Side-chain replacements in a minibinder against very short patch repair endonuclease

The target was very short patch repair endonuclease, a bacterial enzyme that nicks DNA at T:G mismatches. The site examined comprised a helical face, a β-strand with its flanking loops, and nearby helical residues. All structures and binding outcomes described here were computed, not measured.

Target sequence: MADIISPEQRSALMSRIRGKNTKPEQLVRRGLFSKGFRFRLHDTKLSGKPDLVFPKYRTVLFVNGCFWHGHNCILFRMPSTNRAFWETKIKRNRENDASNIALLAAEGWKVITLWECAIRGKDDQDVSTVLDLLAELIRENSTEKVMSIAGQQRGSK

Starting binder sequence (67 residues): QLRVMSNSDMSEEEFAAFMRALQRYLRRLRRRLRRNGRDERDVERVEKAKEFMREFRRSYLRKRAEQ

Here is the predicted structure of the unmutated complex.
Amino acid sequence: MADIISPEQRSALMSRIRGKNTKPEQLVRRGLFSKGFRFRLHDTKLSGKPDLVFPKYRTVLFVNGCFWHGHNCILFRMPSTNRAFWETKIKRNRENDASNIALLAAEGWKVITLWECAIRGKDDQDVSTVLDLLAELIRENSTEKVMSIAGQQRGSK
Amino acid sequence: QLRVMSNSDMSEEEFAAFMRALQRYLRRLRRRLRRNGRDERDVERVEKAKEFMREFRRSYLRKRAEQ
């Protein structure tokens, strides 16, 4: 039967597959910029190459995909196929994350991790709430140097 | 429901990796300090790194003992 897609439909499909127009990072960049934040995207001297760097607040932000970084949440499921490979890969990624965060914090940076589960699949109101919380954490003069924002964990209450 | 979580939620493996990275960083700072003739900024960075390592270890271990 006619499953012929137009060039425009094919282009939209490929764009969605590549993720160019739906990245949580872009949503966060636009939201924080509209709130008056200015940041650097390209500071290769910082461990882990944080997604956003806010020099005014000596703060860095990582926007992490939950699967690739092994976050214990509803978006993460360990694959049943080739499980040993994925367990090793994700464990190494977690260790690298810890190392990068440690180096940044030791240099005096406040490190915030925003997990994908906090914003993926959420409506505009929920996303706005996440952006408000991010703004608060970035501006806060806290003794805690390492923080994260996540959605509800699987099986929590 | 959003959750804000602090640095104390690390697994033992993650904590060990974190501490190894801090030790490696401190060794690099000390090596730099010897090369640069004990520059005041390098001295301060070494002392800050040492203090951070002590406080981070103490906080992690205290929280685990309370749980």

The starting binder could not be placed on the target with confidence. Each round modified the best design so far, termed the baseline, and was compared with it. All replacements were in the binder.

Round 1. For the R28V variant, predicted affinity rose, and it became the baseline. The binder now adopted a defined pose, although Val28, in its first helix, made no persistent contact with the target. Removing a long, charged side chain may have helped indirectly, but the contacts did not explain the gain.

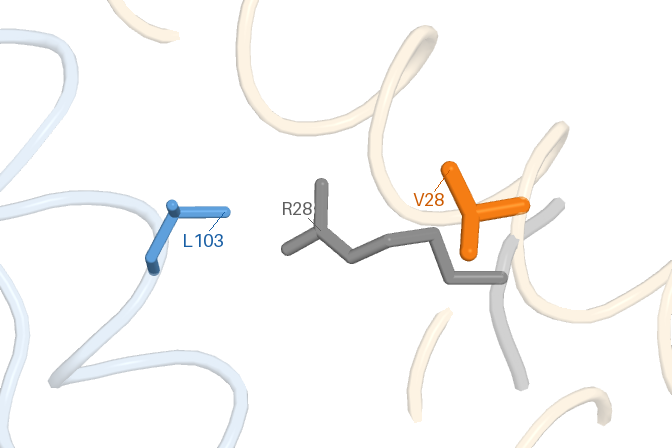
R28V near target Leu103, with the old side chain in gray, the new one in orange and target residues in blue. Throughout, dashed lines are the polar contacts of just the one model drawn; the text goes by what most predictions agree on, which may be fewer bonds.

Round 2. Y25M yielded a looser predicted binder and was discarded. Tyr25, in the first helix, had rested against target Leu103, Ala106 and Glu107 and hydrogen-bonded to Glu107. With methionine, the pose became uncertain. The site probably benefited from both the flat ring and its hydroxyl, neither of which methionine supplies.

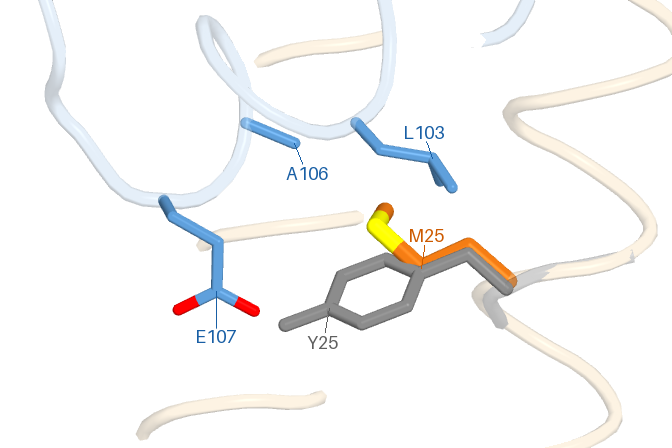
Y25M, laid onto the baseline pose, with target Leu103, Ala106 and Glu107.

Round 3. Modelling A21F suggested much poorer binding, and the baseline was retained. Ala21 of the first helix had lain against target Ser99, whereas the variant had no reliable placement. A rigid aromatic ring was probably too large for the space between the helices.

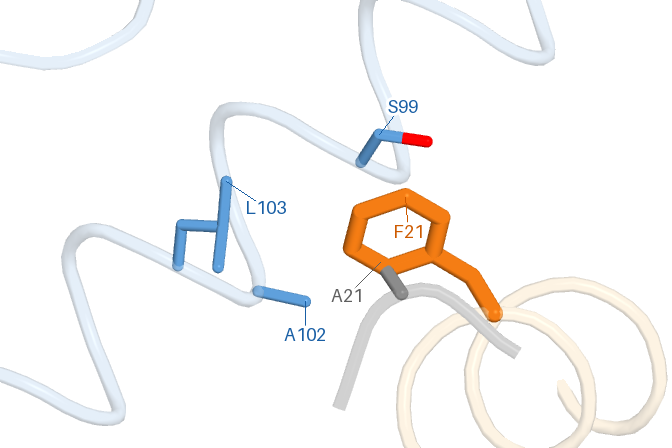
A21F with target Ser99, Ala102 and Leu103.

Round 4. The joint effect of Q1E and S6Q on predicted engagement was negligible, and neither was kept. Binder residue 1 only grazed target Ala150 to Gln152 in either form, and Gln6, in the binder strand, lay against target Glu144 as serine had. The binder's first helix lost a salt bridge (Glu14 to target Arg94), a packing contact (Ala17 to target Glu95) and a hydrogen bond (Arg24 to target Ser99), suggesting that these were dispensable.

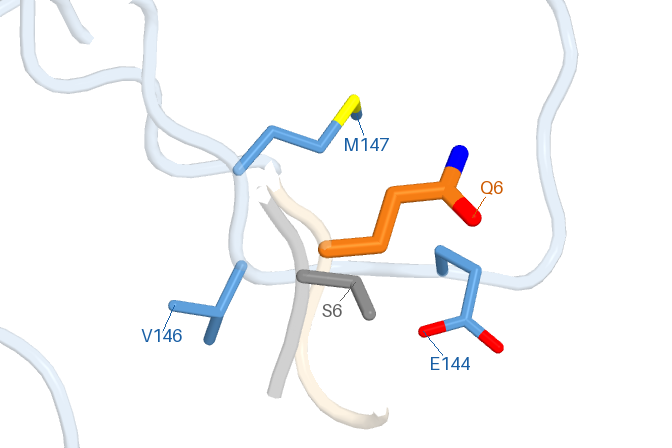
S6Q with target Glu144, Val146 and Met147.

Round 5. With E14H, predicted affinity fell, so glutamate stayed. Glu14, in the first helix, had packed and formed a salt bridge with target Arg94, which histidine scarcely reached. The contacts of binder Ala17 and Arg24 also disappeared. Loss of the negative charge may have mattered, although the same contacts had lapsed without penalty in round 4.

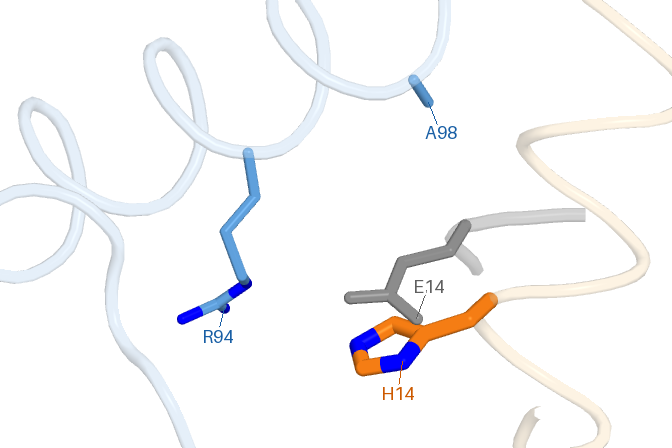
E14H with target Arg94 and Ala98.

Round 6. R24N gave a binder predicted to be equivalent to the baseline and was not adopted. The shorter asparagine, in the first helix, gave up the hydrogen bond to target Ser99 and found no steady partner. That bond apparently contributed little.

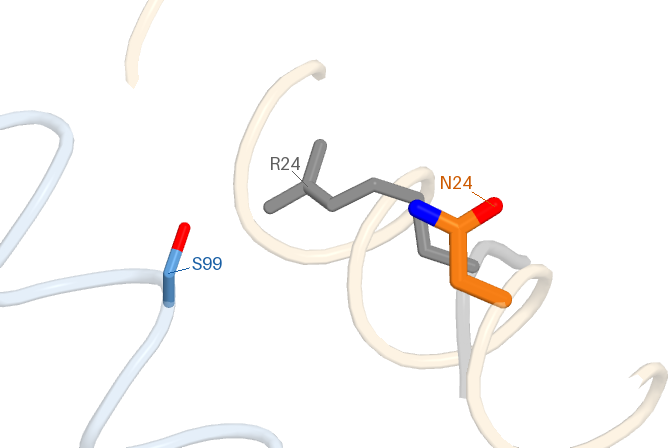
R24N with target Ser99.

Round 7. Evaluation of M5F with A21L predicted better binding, and both entered the baseline. Strand residue 5 kept its backbone hydrogen bond to target Ser148, while Leu21 reached target Ala98 as well as Ser99. Binder Ser6 and Asn7 gained hydrogen bonds to target Glu144, with Asn7 also packing there, and the earlier contacts of binder Glu14, Ala17 and Arg24 were lost. Leucine may have filled the gap between the helices better, but the two contributions could not be separated.

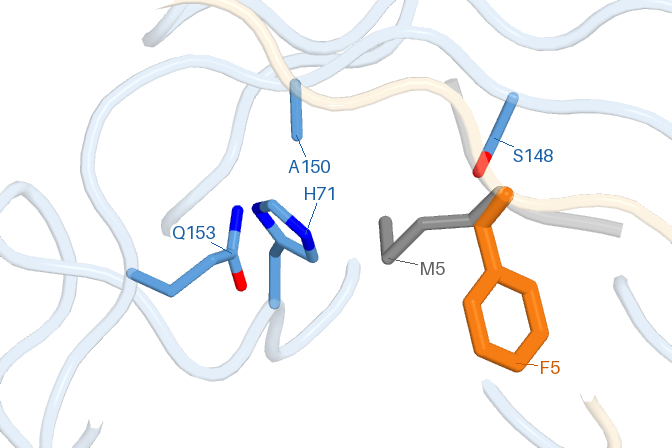
M5F with target His71, Ser148, Ala150 and Gln153.

Round 8. Together, F5Y and F18W sharply reduced predicted engagement and were dropped. Binder Phe5 had paired with the backbone of target Ser148, and Phe18, in the first helix, had covered target Ile101 and Ala102. The variant lacked a credible pose. The added hydroxyl or the larger indole may have fitted poorly, but neither was tested alone.

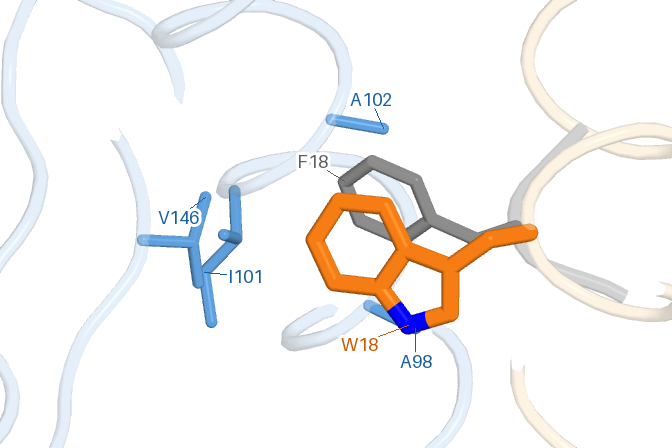
F18W with target Ala98, Ile101, Ala102 and Val146.

Round 9. For L21V, computed affinity declined, and leucine was retained. Valine touched target Ser99 and Ala102 instead of Ala98 and Ser99, and binder Ser6 and Asn7 lost the contacts with target Glu144 gained in round 7. Its β-branched side chain, less favorable in helices than leucine or alanine, may have altered how the binder sat.

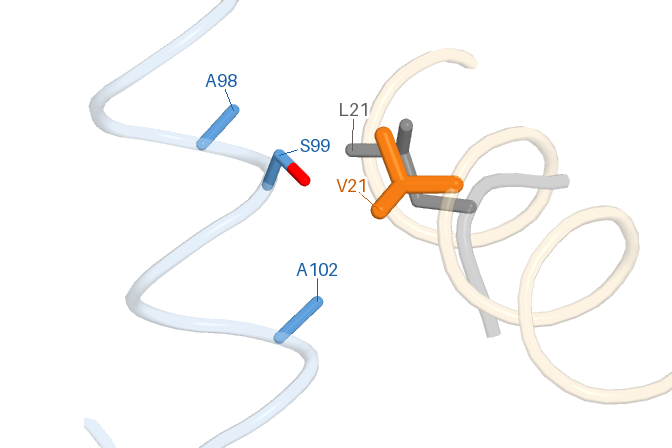
L21V with target Ala98, Ser99 and Ala102.

Round 10. V4F produced a far looser predicted binder and was rejected. Val4, in the binder strand, had packed against target Leu133, and with phenylalanine no dependable pose emerged. This hydrophobic spot probably could not take a ring without disturbing the strand pairing.

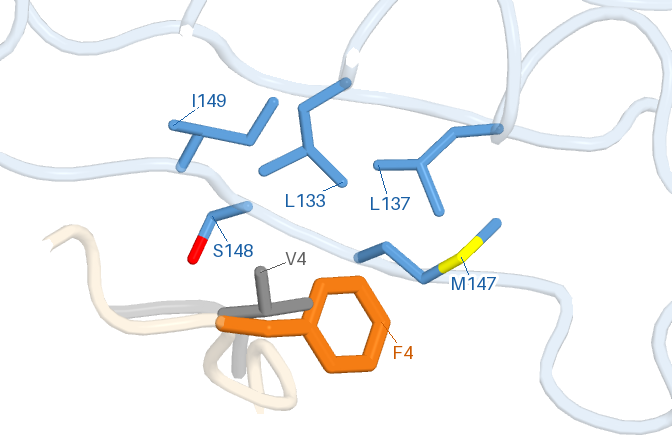
V4F with target Leu133, Leu137, Met147, Ser148 and Ile149.

Round 11. Modelling L21A with F52L suggested essentially unchanged binding, and the baseline stood. Ala21 retained target Ser99 but not Ala98. Leu52, in the second helix, kept target Ala105 and Ala106 but not Lys145. Binder Phe56 gained contact with target Val146, while binder Ser6 and Asn7 lost their round 7 contacts with target Glu144. Smaller nonpolar residues seemed tolerable in this combination, perhaps through repacking.

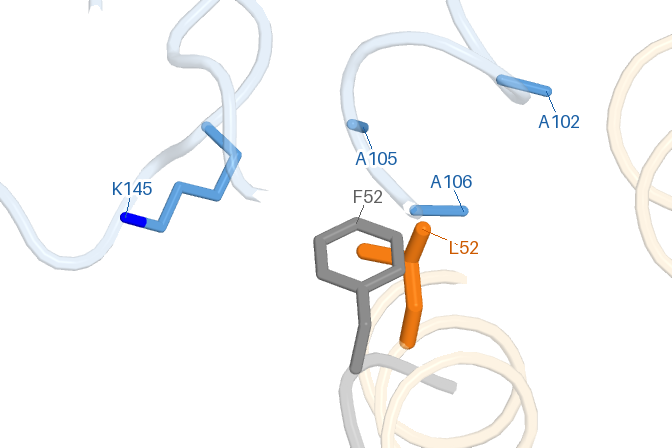
F52L with target Ala102, Ala105, Ala106 and Lys145.

Round 12. The effect of F5V was weaker predicted engagement, so it was not kept. The backbone bond to target Ser148 persisted, but packing was lost between binder Asn7 and target Glu144 and between binder Leu21 and target Ser99. Although valine suits strands, the larger ring apparently supported the overall fit better.

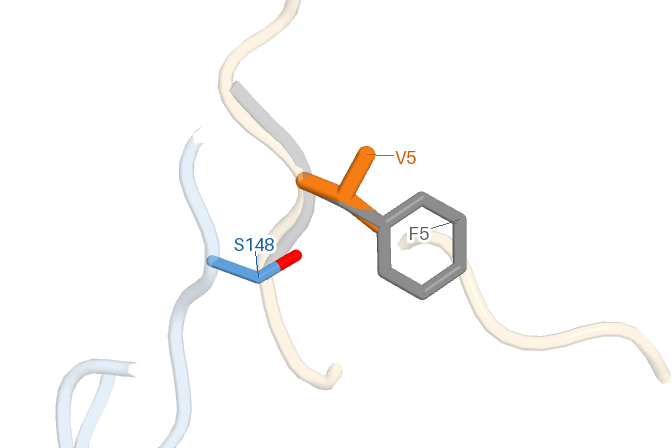
F5V with target Ser148.

Round 13. For R3Y, predicted affinity increased, and the variant became the baseline. Tyr3 preserved the strand's backbone hydrogen bond to target Ala150 and added packing against target Gly151, Gln152 and Gln153. Target Arg154 gained packing with binder Phe5, a hydrogen bond with the backbone of binder Asp9 and a salt bridge with binder Glu14, while binder Leu21 left target Ser99. The ring plausibly gave this target loop a flat surface to settle on.

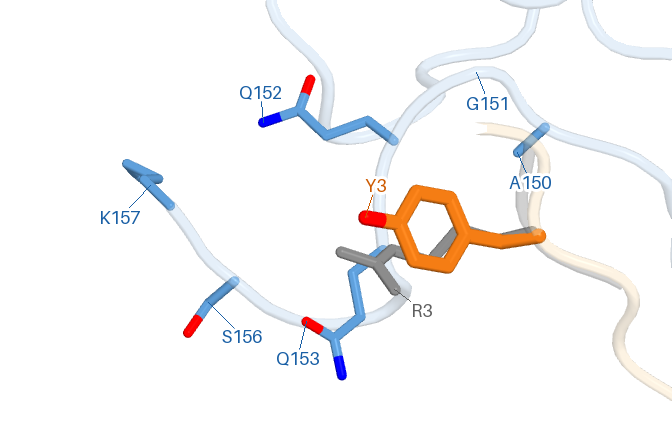
R3Y with target Ala150, Gly151, Gln152 and Gln153.

Round 14. S6W yielded a much looser predicted binder and was discarded. Ser6, in the binder strand, had packed against and hydrogen-bonded to target Glu144, and the variant could not be placed reliably. Because glutamine had been tolerated in round 4, the bulky, rigid indole was a likelier cause than the loss of serine itself.

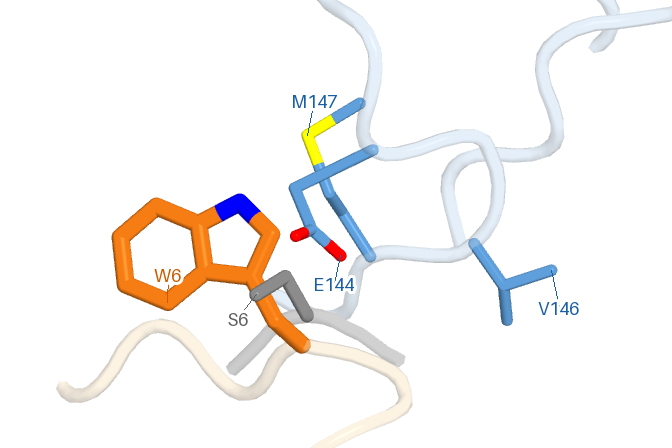
S6W with target Glu144, Val146 and Met147.

Round 15. Calculations on S11D suggested better binding, and it joined the baseline. Ser11, in the loop before the first helix, had brushed target Arg154, whereas aspartate made no lasting contact. Binder Tyr25 gained packing with target Glu107, and binder Ser59 lost a hydrogen bond to target Glu144. Aspartate might have stabilized the start of the helix or favored the nearby arginine electrostatically, but the contacts offered no clear explanation.

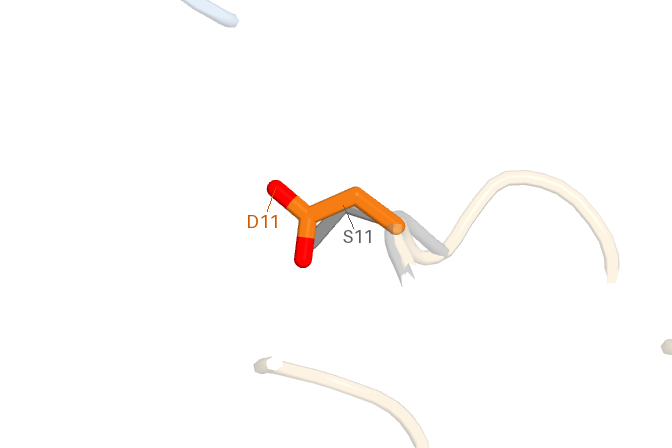
S11D, with no target residue close enough to be drawn.

Round 16. Combining Y3R and S6W greatly reduced predicted engagement, and neither was kept. Arg3 maintained the backbone bond to target Ala150 but lost the packing on Gly151 to Gln153. Trp6 touched target Met147 as well as Glu144, to no evident benefit. Rounds 13 and 14 suggested that both replacements contributed.

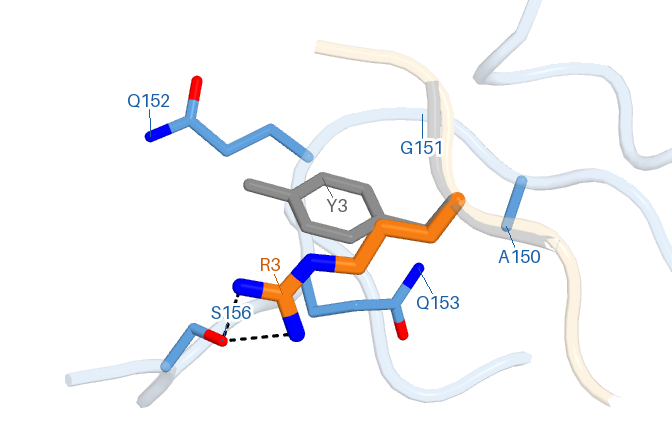
Y3R with target Ala150, Gly151, Gln152 and Gln153.

Round 17. With F5M and S6W, predicted affinity fell steeply, leaving the baseline unchanged. Met5 kept the backbone bond to target Ser148 but no longer packed on Arg154, and Trp6 again lay against target Glu144 and Met147. Since S6W alone had been strongly unfavorable, the cost of methionine remained uncertain.

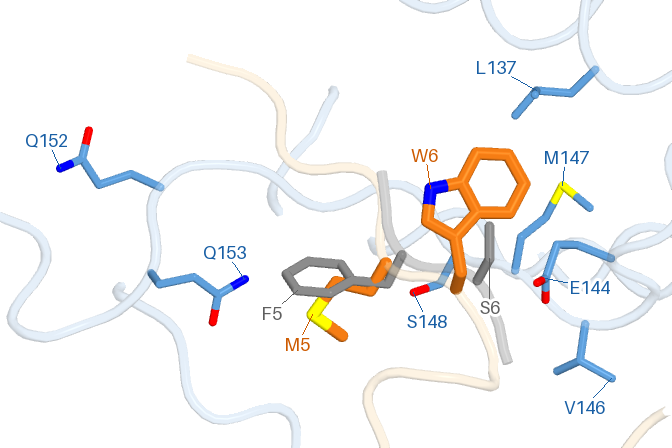
F5M and S6W with target Glu144, Val146, Met147 and Ser148.

Round 18. S6H with F18V gave a far looser predicted binder and was rejected. Binder Ser6 had contacted target Glu144, and binder Phe18 target Ile101 and Ala102, but the variant had no trustworthy pose. A ring at position 6, reduced hydrophobic coverage at position 18, or both could have been responsible.

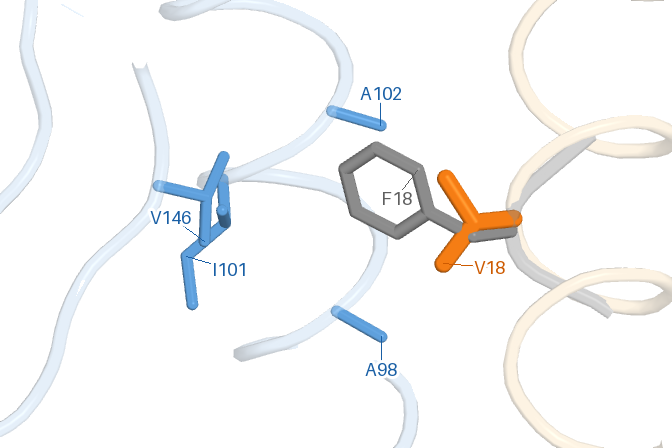
F18V, laid onto the baseline pose, with target Ala98, Ile101, Ala102 and Val146.

The best design was that of round 15, carrying R3Y, M5F, S11D, A21L and R28V. Its interface was modelled confidently, and its predicted binding far exceeded that of the starting binder.

Final binder sequence: QLYVFSNSDMDEEEFAAFMRLLQRYLRVLRRRLRRNGRDERDVERVEKAKEFMREFRRSYLRKRAEQ

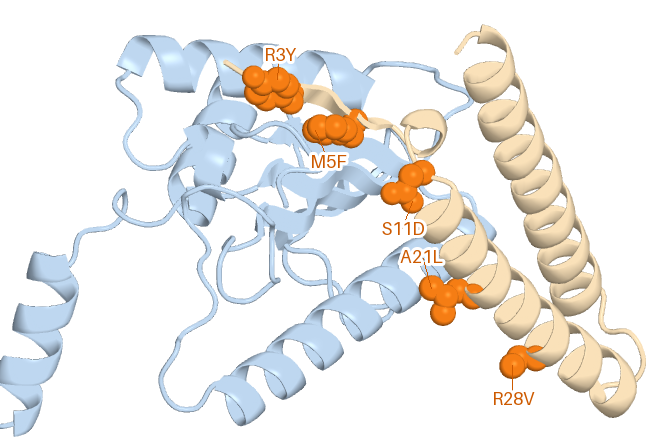
The final complex, with the target in pale blue, the binder in pale orange and side chains that differ from the start as orange spheres.

Overall, the predictions favored a binder strand paired through residues 3, 5 and 7 with the backbone of target Ala150, Ser148 and Val146. They preferred tyrosine at position 3 against the target loop, compact valine at 4 against target Leu133, and phenylalanine at 5 beside target Arg154, which also paired with binder Glu14. Small polar residues at 6 to 8 met target Glu144, and binder Leu2 packed on target Ala118, Thr129 and Val130.

On the target helix, the favored design placed binder Phe18, Leu21, Leu22 and Phe52 over a largely nonpolar, alanine-rich face, with binder Tyr25 and Arg45 bonding to target Glu107. Away from direct contact, valine at 28 and aspartate at 11 were preferred. The predictions disfavored phenylalanine at 4 or 21, tryptophan at 6, valine at 5 or 21, histidine at 14 and methionine at 25. Both variants that altered Phe18 also fared much worse, although each carried a second replacement.